# Nanobody changes against a Priestia RelE/ParE family toxin

The target is a type II toxin-antitoxin system RelE/ParE family toxin from Priestia: MLEILYYADSRGCQPVLDWVKEMKKYEPAVWRKFYQLQIMLMENGQLIQQGKIKRDDIKKLKGTDDIWQLRVKDDRVLCFYYANEAIVFTNHFRKKQNSTPQSEIDRAENRKEEYEAKKSLNPTQSNS

The starting binder is a nanobody, numbered sequentially along its chain: EVQLVESGGGLVQAGGSLRLSCVASGITISDRSLAWYRQPPGNERDWVATIVGGKPFYADSVKGRFTVSRDNAKNTLYLQMNSLEPEDTATYYCWDKESKIWGQGTLVTVSS

In silico complex, binder last:
């Protein structure tokens, strides 16, 4: 099973986790859909990564550094696989057009690089 | 064997600019994930910027002020630092992800 993790900035702020708390309170259908997708990724995330399970609500974004997107009603959540043992959620946005905004892809890729860069400085902490 | 040598550090006034260089040997930088880190006095080393496949990535604290780039003909990685602040004072290190080799560092001091 894959571990589910949430990106935290240097101050400890977790934008996706904060969004989850807001959805649980004000948009429970969105919260329930995202919860179901997290369970799917925990149980089957490696098979989805390998292309052995296909879903219309989970896709790898082409032309990116292996950024994945979840469709959660009208919202989107970006994430990446870490060390083949975890999925790290980086950012979320409300869909306004057919393509994922480049600014959100850039944000996810920067957060991925930051996450991996900090794990490289502290390898015993990152891989335990 | 991989070697990374940083240069271009020095003393600069707040609001000023510096360009750091990292000359690489033993690798061809064009396809590498290369990064800049910095270590402020008395603090942990922290990530600044990465370039991979010509695509740059930045820590939030430097976004819009710093630009990472490379010159493949000179096998050199650059960090252009604009609008420098006293908080940018640190020893700056170049790092190659694949080999895990660090440079020796170059000191940048930003005075208020």
């Amino acid at each position: 099973m894959l571990e589910i993790l949430y990106y935290a900035d240097s101050r400890g702020c977790q934008p996706v986790l904060d969004w989850v708390k807001e959805m649980k309170k004000y948009e429970p259908a969105v919260w329930r859909k995202f919860y179901q997708l997290q369970i799917m990724l925990m149980e089957n995330g490696q098979l989805i990564q390998q292309g052995k399970i296909k879903r219309d609500d989970i896709k790898k974004l082409k032309g990116t550094d292996d950024i994945w997107q979840l469709r959660v009603k009208d919202d989107r959540v970006l994430c990446f696989y870490y060390a083949n043992e975890a999925i790290v959620f980086t950012n979320h946005f409300r869909k306004k057009q057919n393509s994922t905004p480049q600014s959100e892809i850039d944000r996810a890729e920067n957060r991925k690089e930051e996450y991996e860069a900090k794990k490289s400085l502290n390898p015993t902490q990152s891989n335990s | 064997e991989v070697q990374l040598v940083e240069s271009g550090g020095g003393l600069v006034q707040a609001g000023g600019s510096l360009r750091l260089s990292c000359v690489a040997s033993g690798i061809t930088i064009s396809d590498r994930s290369l990064a800049w880190y910095r270590q402020p006095p008395g603090n942990e080393r922290d990530w600044v910027a990465t370039i991979v496949g010509g695509k740059p990535f930045y820590a939030d604290s430097v976004k819009g002020r710093f630009t990472v780039s490379r010159d493949n003909a000179k096998n050199t990685l650059y960090l252009q630092m604009n609008s420098l602040e006293p908080e940018d004072t640190a020893t700056y290190y170049c790092w190659d992800k694949e080999s895990k080799i660090w440079g020796q560092g170059t000191l940048v001091t930003v005075s208020s």

All structures and effects described here come from computed predictions, not from measurements.

## Glycine in place of Thr50

What would you expect from glycine in place of the binder's Thr50?

Expect weaker binding than the starting design's. Thr50, in CDR2, rests against the target's helical residue Glu113. Glycine has no side chain to fill that space, which may be why the mutant cannot be placed reliably on the target. The starting design remains the incumbent, the best so far.

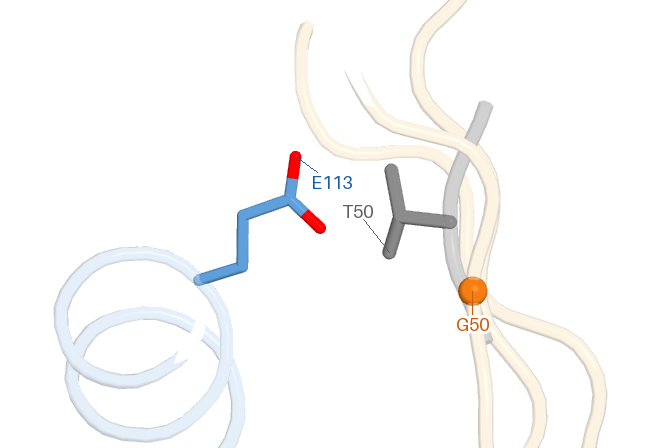
Glycine in place of Thr50 near the target's Glu113, with the old side chain gray, the new residue orange and the target's residues blue. Each close-up shows one of several predicted models, with close polar atoms joined by dashes; the text goes by what most predictions agree on, which may be fewer bonds.

## Valine in place of Phe57, arginine in place of Tyr58, tyrosine in place of Trp95

Do these three binder changes together raise, lower or preserve binding?

They lower predicted binding and are dropped. In CDR2, Phe57 lies against the target's Glu109, Asn110 and Glu113, while the backbone of Tyr58 hydrogen-bonds to Asn110. In CDR3, Trp95 touches the target's Ser120. The mutant has no dependable pose. Shrinking Phe57 and Trp95 could remove useful packing, but no change can be blamed alone.

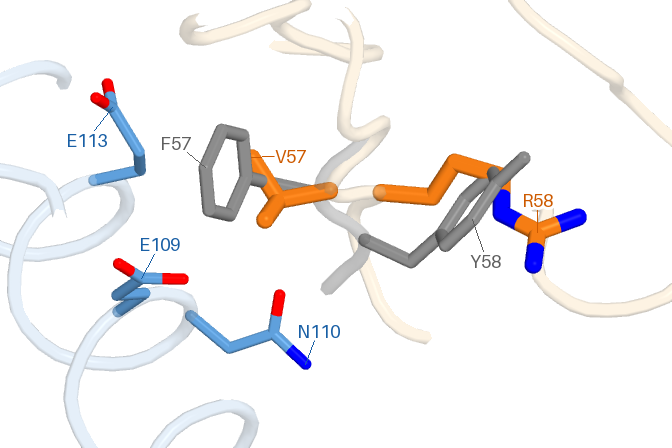
Valine in place of Phe57 and arginine in place of Tyr58, with the target's Glu109, Asn110 and Glu113.

## Histidine in place of Lys55

Is the mutant with histidine in place of Lys55 a poorer binder than the incumbent?

Yes, it is predicted to be poorer and is set aside. Lys55, in CDR2, forms a salt bridge with the target's Glu109. Histidine is shorter and mostly uncharged at neutral pH, so it probably cannot sustain that pairing, and the mutant's position on the target becomes uncertain.

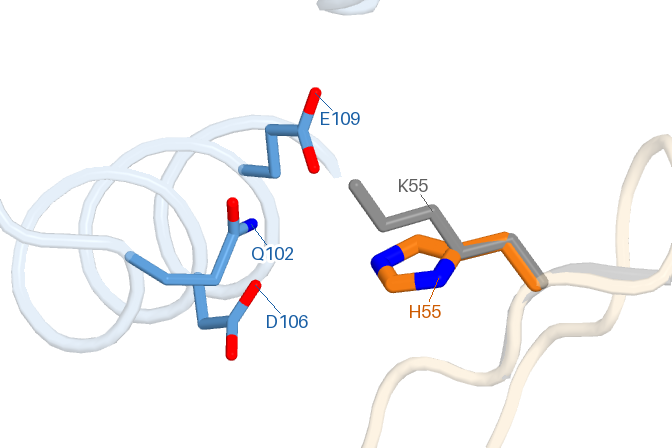
Histidine in place of Lys55, laid onto the earlier design's pose, with the target's Gln102, Asp106 and Glu109.

## Serine in place of Thr28, asparagine in place of Asp31 and Gly54

True or false: these three changes would cost the nanobody some of its binding.

False; predicted binding improves, and this mutant becomes the incumbent. Positions 28 and 31 in CDR1 and 54 in CDR2 make no lasting contact with the target before or after, so the contacts do not explain the gain. Removing the negative charge of Asp31 might help near an acidic surface, but that change is not tested separately.

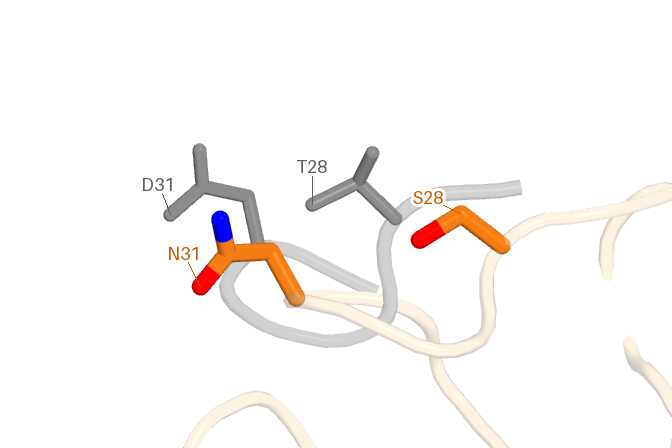
Serine in place of Thr28 and asparagine in place of Asp31, with no target residue close enough to draw.

## Lysine in place of Ser33

How does lysine in place of the binder's Ser33 look for binding?

Promising: modelled binding improves, and the change is carried forward. Ser33, in CDR1, has no consistent target contact, whereas the long, positive lysine forms salt bridges with the target's Glu113 and Glu116. The binder's Lys97, in CDR3, loses its own bridge to Glu116, but the exchange appears worthwhile in this design.

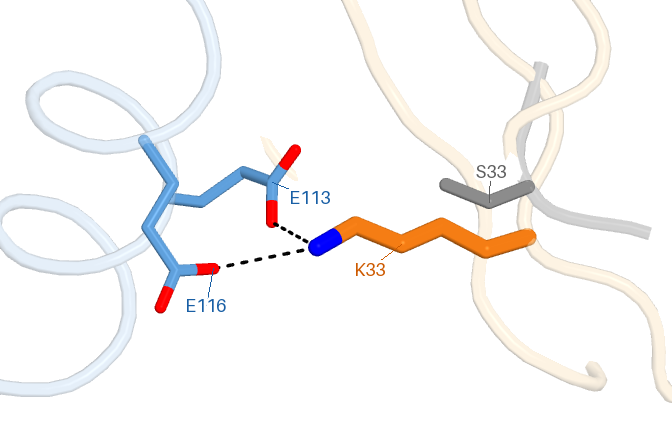
Lysine in place of Ser33, with the target's Glu113 and Glu116.

## Aspartate in place of Asn54, threonine in place of Pro56, alanine in place of Phe57

Do these three CDR2 changes favour or disfavour binding?

They strongly disfavour it in the prediction, so the incumbent stands. Asn54 and Pro56 have no regular target contact, but Phe57 covers the target's Glu109, Asn110 and Glu113. No credible pose emerges. Losing the ring is a likely cause, although added negative charge or a loop loosened without proline could contribute.

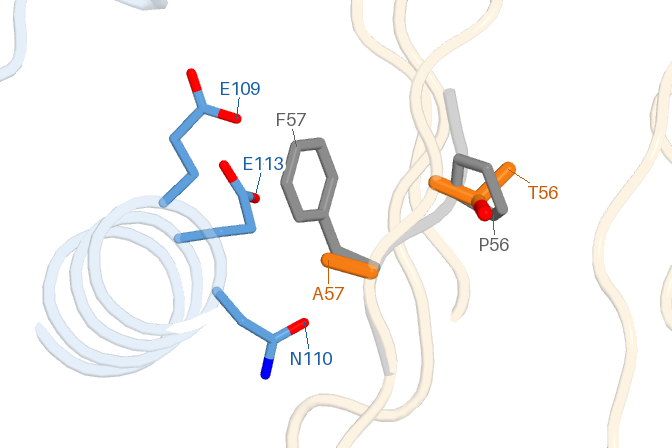
Alanine in place of Phe57 and threonine in place of Pro56, laid onto the earlier design's pose, with the target's Glu109, Asn110 and Glu113.

## Threonine in place of Lys33

What would you expect if the binder carried threonine in place of Lys33?

Expect much weaker binding; the lysine stays. Short, neutral threonine cannot reproduce the salt bridges to the target's Glu113 and Glu116, and the mutant finds no reliable pose. Lost charge may be only part of the reason, since earlier designs settle on the target with serine here. Threonine's branched shape might also fit badly.

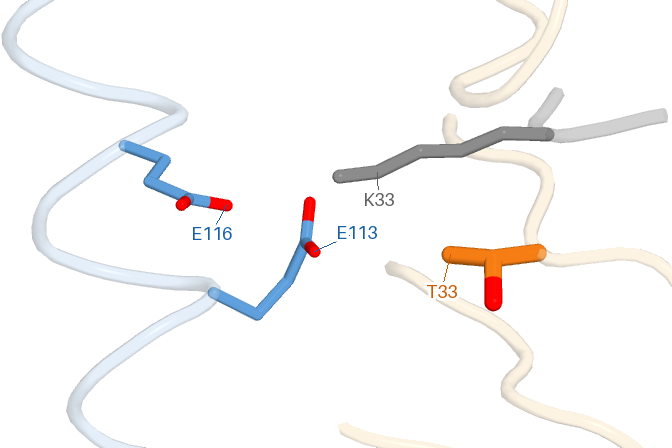
Threonine in place of Lys33, with the target's Glu113 and Glu116.

## Lysine in place of Phe57

Does lysine in place of the binder's Phe57 raise, lower or preserve binding?

It sharply lowers computed binding and is discarded. A positive charge might seem suited to the target's Glu109 and Glu113, yet the complex can no longer be modelled with confidence. Phenylalanine probably supplies a broad, flat face against those residues and Asn110 that a flexible lysine cannot match.

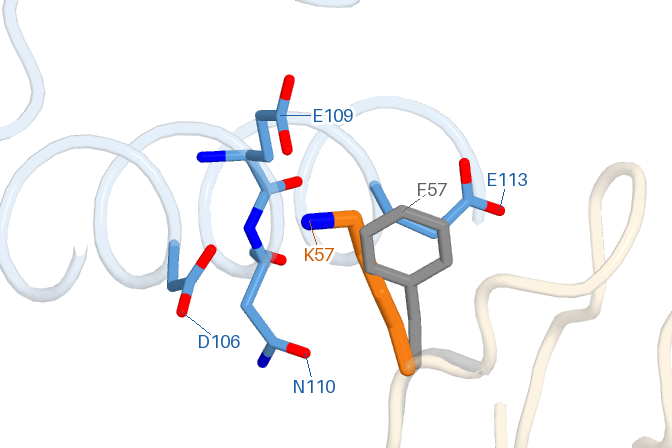
Lysine in place of Phe57, laid onto the earlier design's pose, with the target's Asp106, Glu109, Asn110 and Glu113.

## Leucine in place of Phe57

Is the mutant with leucine in place of Phe57 a poorer binder than the incumbent?

Yes, far poorer by prediction, and Phe57 is kept. Leucine preserves hydrophobic character but gives up the ring that spans the target's Glu109, Asn110 and Glu113. Its mutant has no trustworthy pose, suggesting that size and shape matter here as well as hydrophobicity.

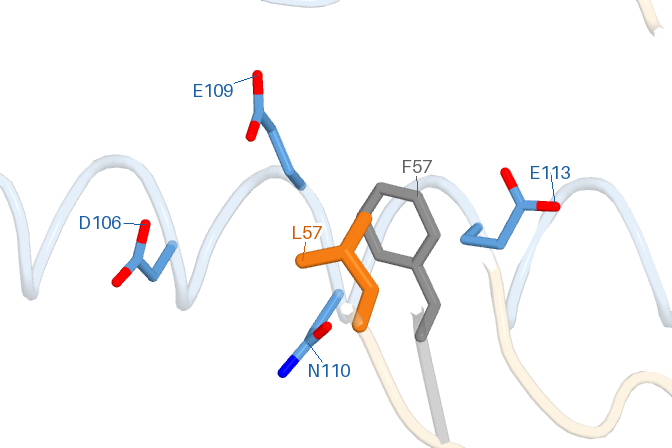
Leucine in place of Phe57, with the target's Asp106, Glu109, Asn110 and Glu113.

## Serine in place of Lys33, threonine in place of Pro56, valine in place of Phe57

True or false: this combination would cost the nanobody some of its binding.

True; much predicted binding is lost, and the combination is rejected. It removes the side chain that bridges to the target's Glu113 and Glu116, the ring that packs along the helix, and a proline with no steady contact. The pose is unresolved. Valine at 57 is a reasonable suspect given the other replacements there, but the effects cannot be separated.

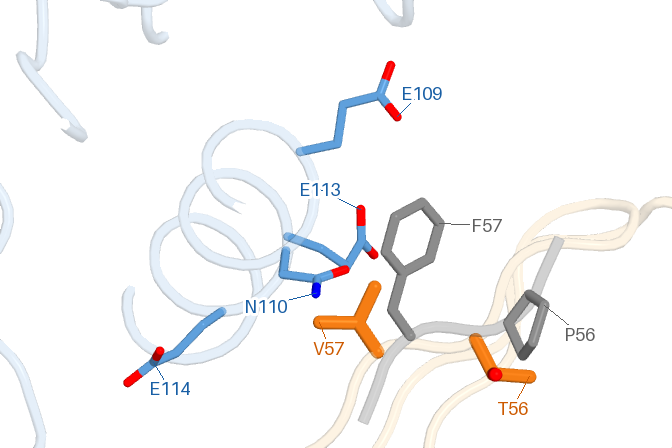
Valine in place of Phe57 and threonine in place of Pro56, with the target's Glu109, Asn110, Glu113 and Glu114.

## Lysine in place of Val52

How does lysine in place of the binder's Val52 look for binding?

Favourable: predicted binding strengthens, making this the new incumbent. Val52, in CDR2, makes no sustained contact, while lysine forms a salt bridge with Asp65 in a target loop. The gain plausibly comes from adding an anchor outside the helix that the binder already holds.

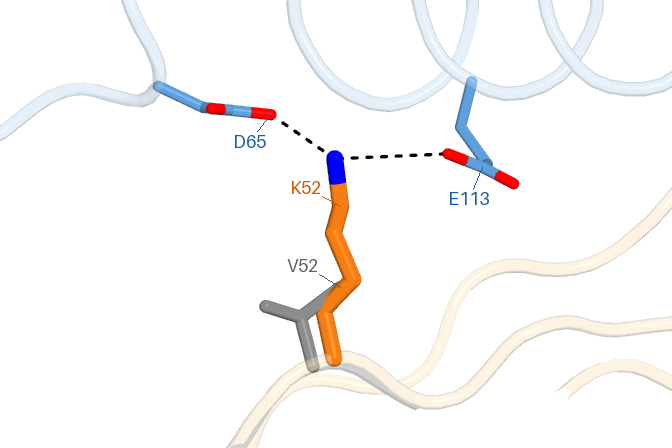
Lysine in place of Val52, with the target's Asp65 and Glu113.

## Serine in place of Thr50, glutamate in place of Tyr58

Does this pair of binder changes favour or disfavour binding?

It heavily disfavours modelled binding and is not adopted. In the incumbent, Thr50 both packs against and hydrogen-bonds to the target's Glu113, and serine does the same. Glu58 likewise keeps the backbone hydrogen bond to the target's Asn110. The contacts therefore leave the loss unexplained. Repulsion between Glu58 and the acidic target is possible, as is a looser fit without threonine's methyl group.

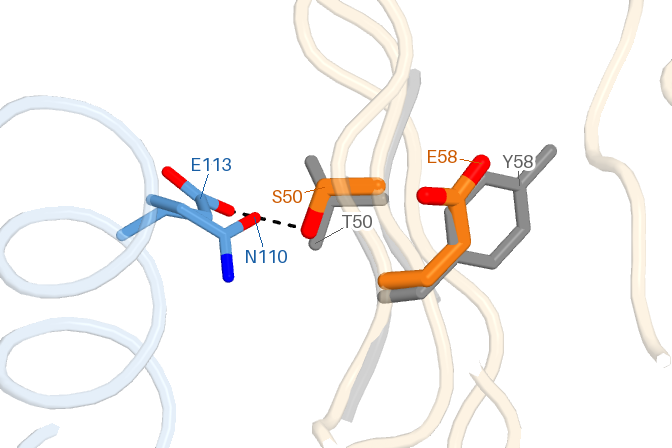
Serine in place of Thr50 and glutamate in place of Tyr58, with the target's Asn110 and Glu113.

## Leucine in place of Phe57, alongside Lys52

What would you expect from leucine in place of Phe57 now that the binder carries Lys52?

Expect far weaker binding; the incumbent holds. Leucine touches the target's Asn110 but misses Glu109 and Glu113, and the binder shifts. Its Tyr37 loses a hydrogen bond to the backbone of the target's Ala117, and its Trp95 leaves Ser120.

The binder's Lys33 gains a salt bridge to the target's Asp65, Lys52 packs against that same residue, and Lys97 regains Glu116. These additions do not compensate, which suggests that the ring helps seat the whole interface.

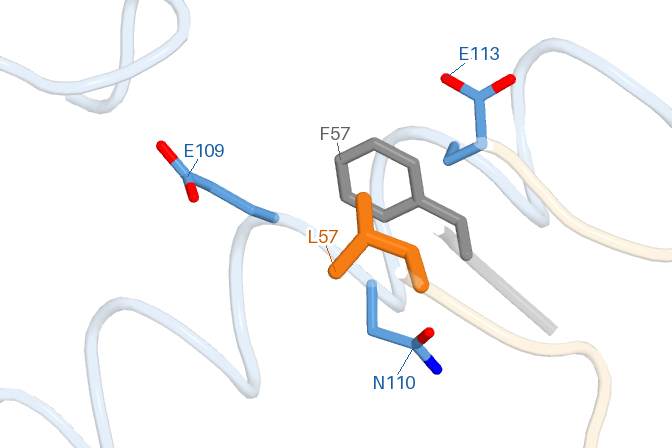
Leucine in place of Phe57, with the target's Glu109, Asn110 and Glu113.

## Tyrosine in place of Thr50

Does tyrosine in place of the binder's Thr50 raise, lower or preserve binding?

It greatly lowers predicted binding, so threonine remains. Tyrosine also has a hydroxyl, but carries it at the end of a bulky ring. It probably cannot fit where threonine packs against and hydrogen-bonds to the target's Glu113, and no convincing pose results.

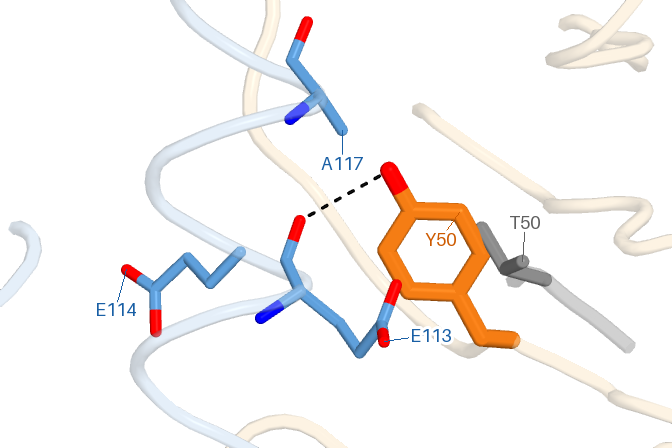
Tyrosine in place of Thr50, with the target's Glu113, Glu114 and Ala117.

## Serine in place of Lys33, phenylalanine in place of Tyr58

Is the mutant with these two changes a poorer binder than the incumbent?

No, it is predicted to be better, and it takes over. Ser33 gives up the salt bridges to the target's Glu113 and Glu116, while the binder's Lys97 recovers Glu116. Phe58 keeps the hydrogen bond to the target's Asn110, which comes from the backbone and needs no tyrosine hydroxyl. With Lys52 present, Lys33 may have become redundant, but neither change can be credited alone.

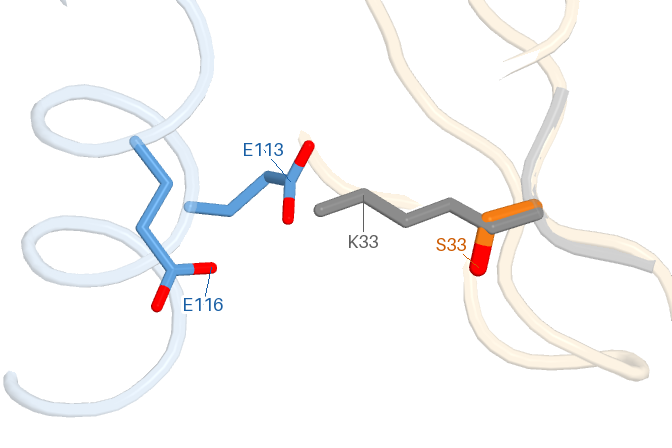
Serine in place of Lys33, with the target's Glu113 and Glu116.

## Lysine in place of Thr50

True or false: lysine in place of Thr50 would cost the nanobody some of its binding.

True; computed binding falls steeply, and the change is dropped. Lysine still packs against the target's Glu113, trades threonine's hydrogen bond there for a salt bridge, and hydrogen-bonds to Asn110. However, the binder moves: its Tyr37 loses the hydrogen bond to the target's Ala117, Trp95 leaves Ser120, and Lys97 parts from Glu116. The longer side chain seems to gain local contacts by unseating others.

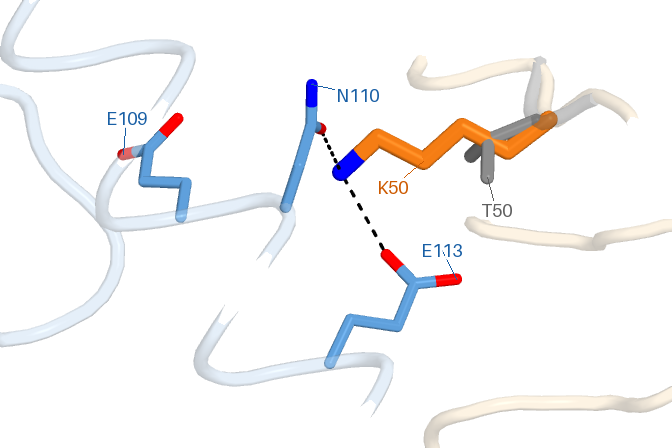
Lysine in place of Thr50, with the old binder laid onto the new pose and the target's Glu109, Asn110 and Glu113 drawn.

## The final design

The best design overall has this sequence: EVQLVESGGGLVQAGGSLRLSCVASGISISNRSLAWYRQPPGNERDWVATIKGNKPFFADSVKGRFTVSRDNAKNTLYLQMNSLEPEDTATYYCWDKESKIWGQGTLVTVSS

It carries Ser28, Asn31, Lys52, Asn54 and Phe58, with position 33 back at its original serine. It is predicted to bind far better than the starting design, with a confidently modelled interface.

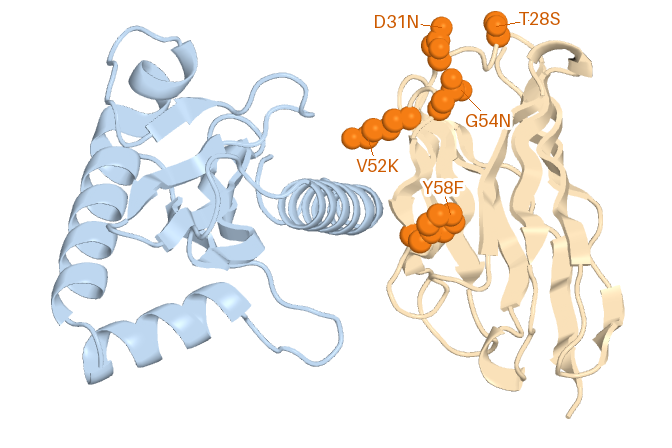
The whole final complex, with the target pale blue, the binder pale orange and side chains that differ from the start as orange spheres.

## What this target wants from a binder

The predictions favour close packing along the target's helical stretch from Asp106 to Leu121, with lysines reaching its acidic residues and the loop at Asp65. In the final binder, Lys52 pairs with the target's Asp65 and Glu113, Lys55 with Asp106 and Glu109, and Lys97 with Glu116. Lysine at 33 helps an earlier design but is dispensable in the last.

Shape appears decisive at binder positions 50 and 57. Position 50 favours compact, hydrogen-bonding threonine against the target's Glu113, and position 57 favours phenylalanine across Glu109, Asn110 and Glu113. Position 58 binds the target's Asn110 through its backbone and accepts either aromatic residue tried.

The binder's Trp95 meets the target's Ser120, while framework residues Tyr37, Arg45, Trp47 and Trp102 cover Glu113, Glu114, Ala117 and Leu121 between them. None of these binder residues is changed alone, so their individual importance is untested.

The predictions argue against losing the ring at 57, putting glycine or a large residue at 50, histidine at 55 or threonine at 33, and, more tentatively, adding acidic residues to CDR2. Even on this acidic surface, an extra lysine is favoured only where it leaves the existing packing in place.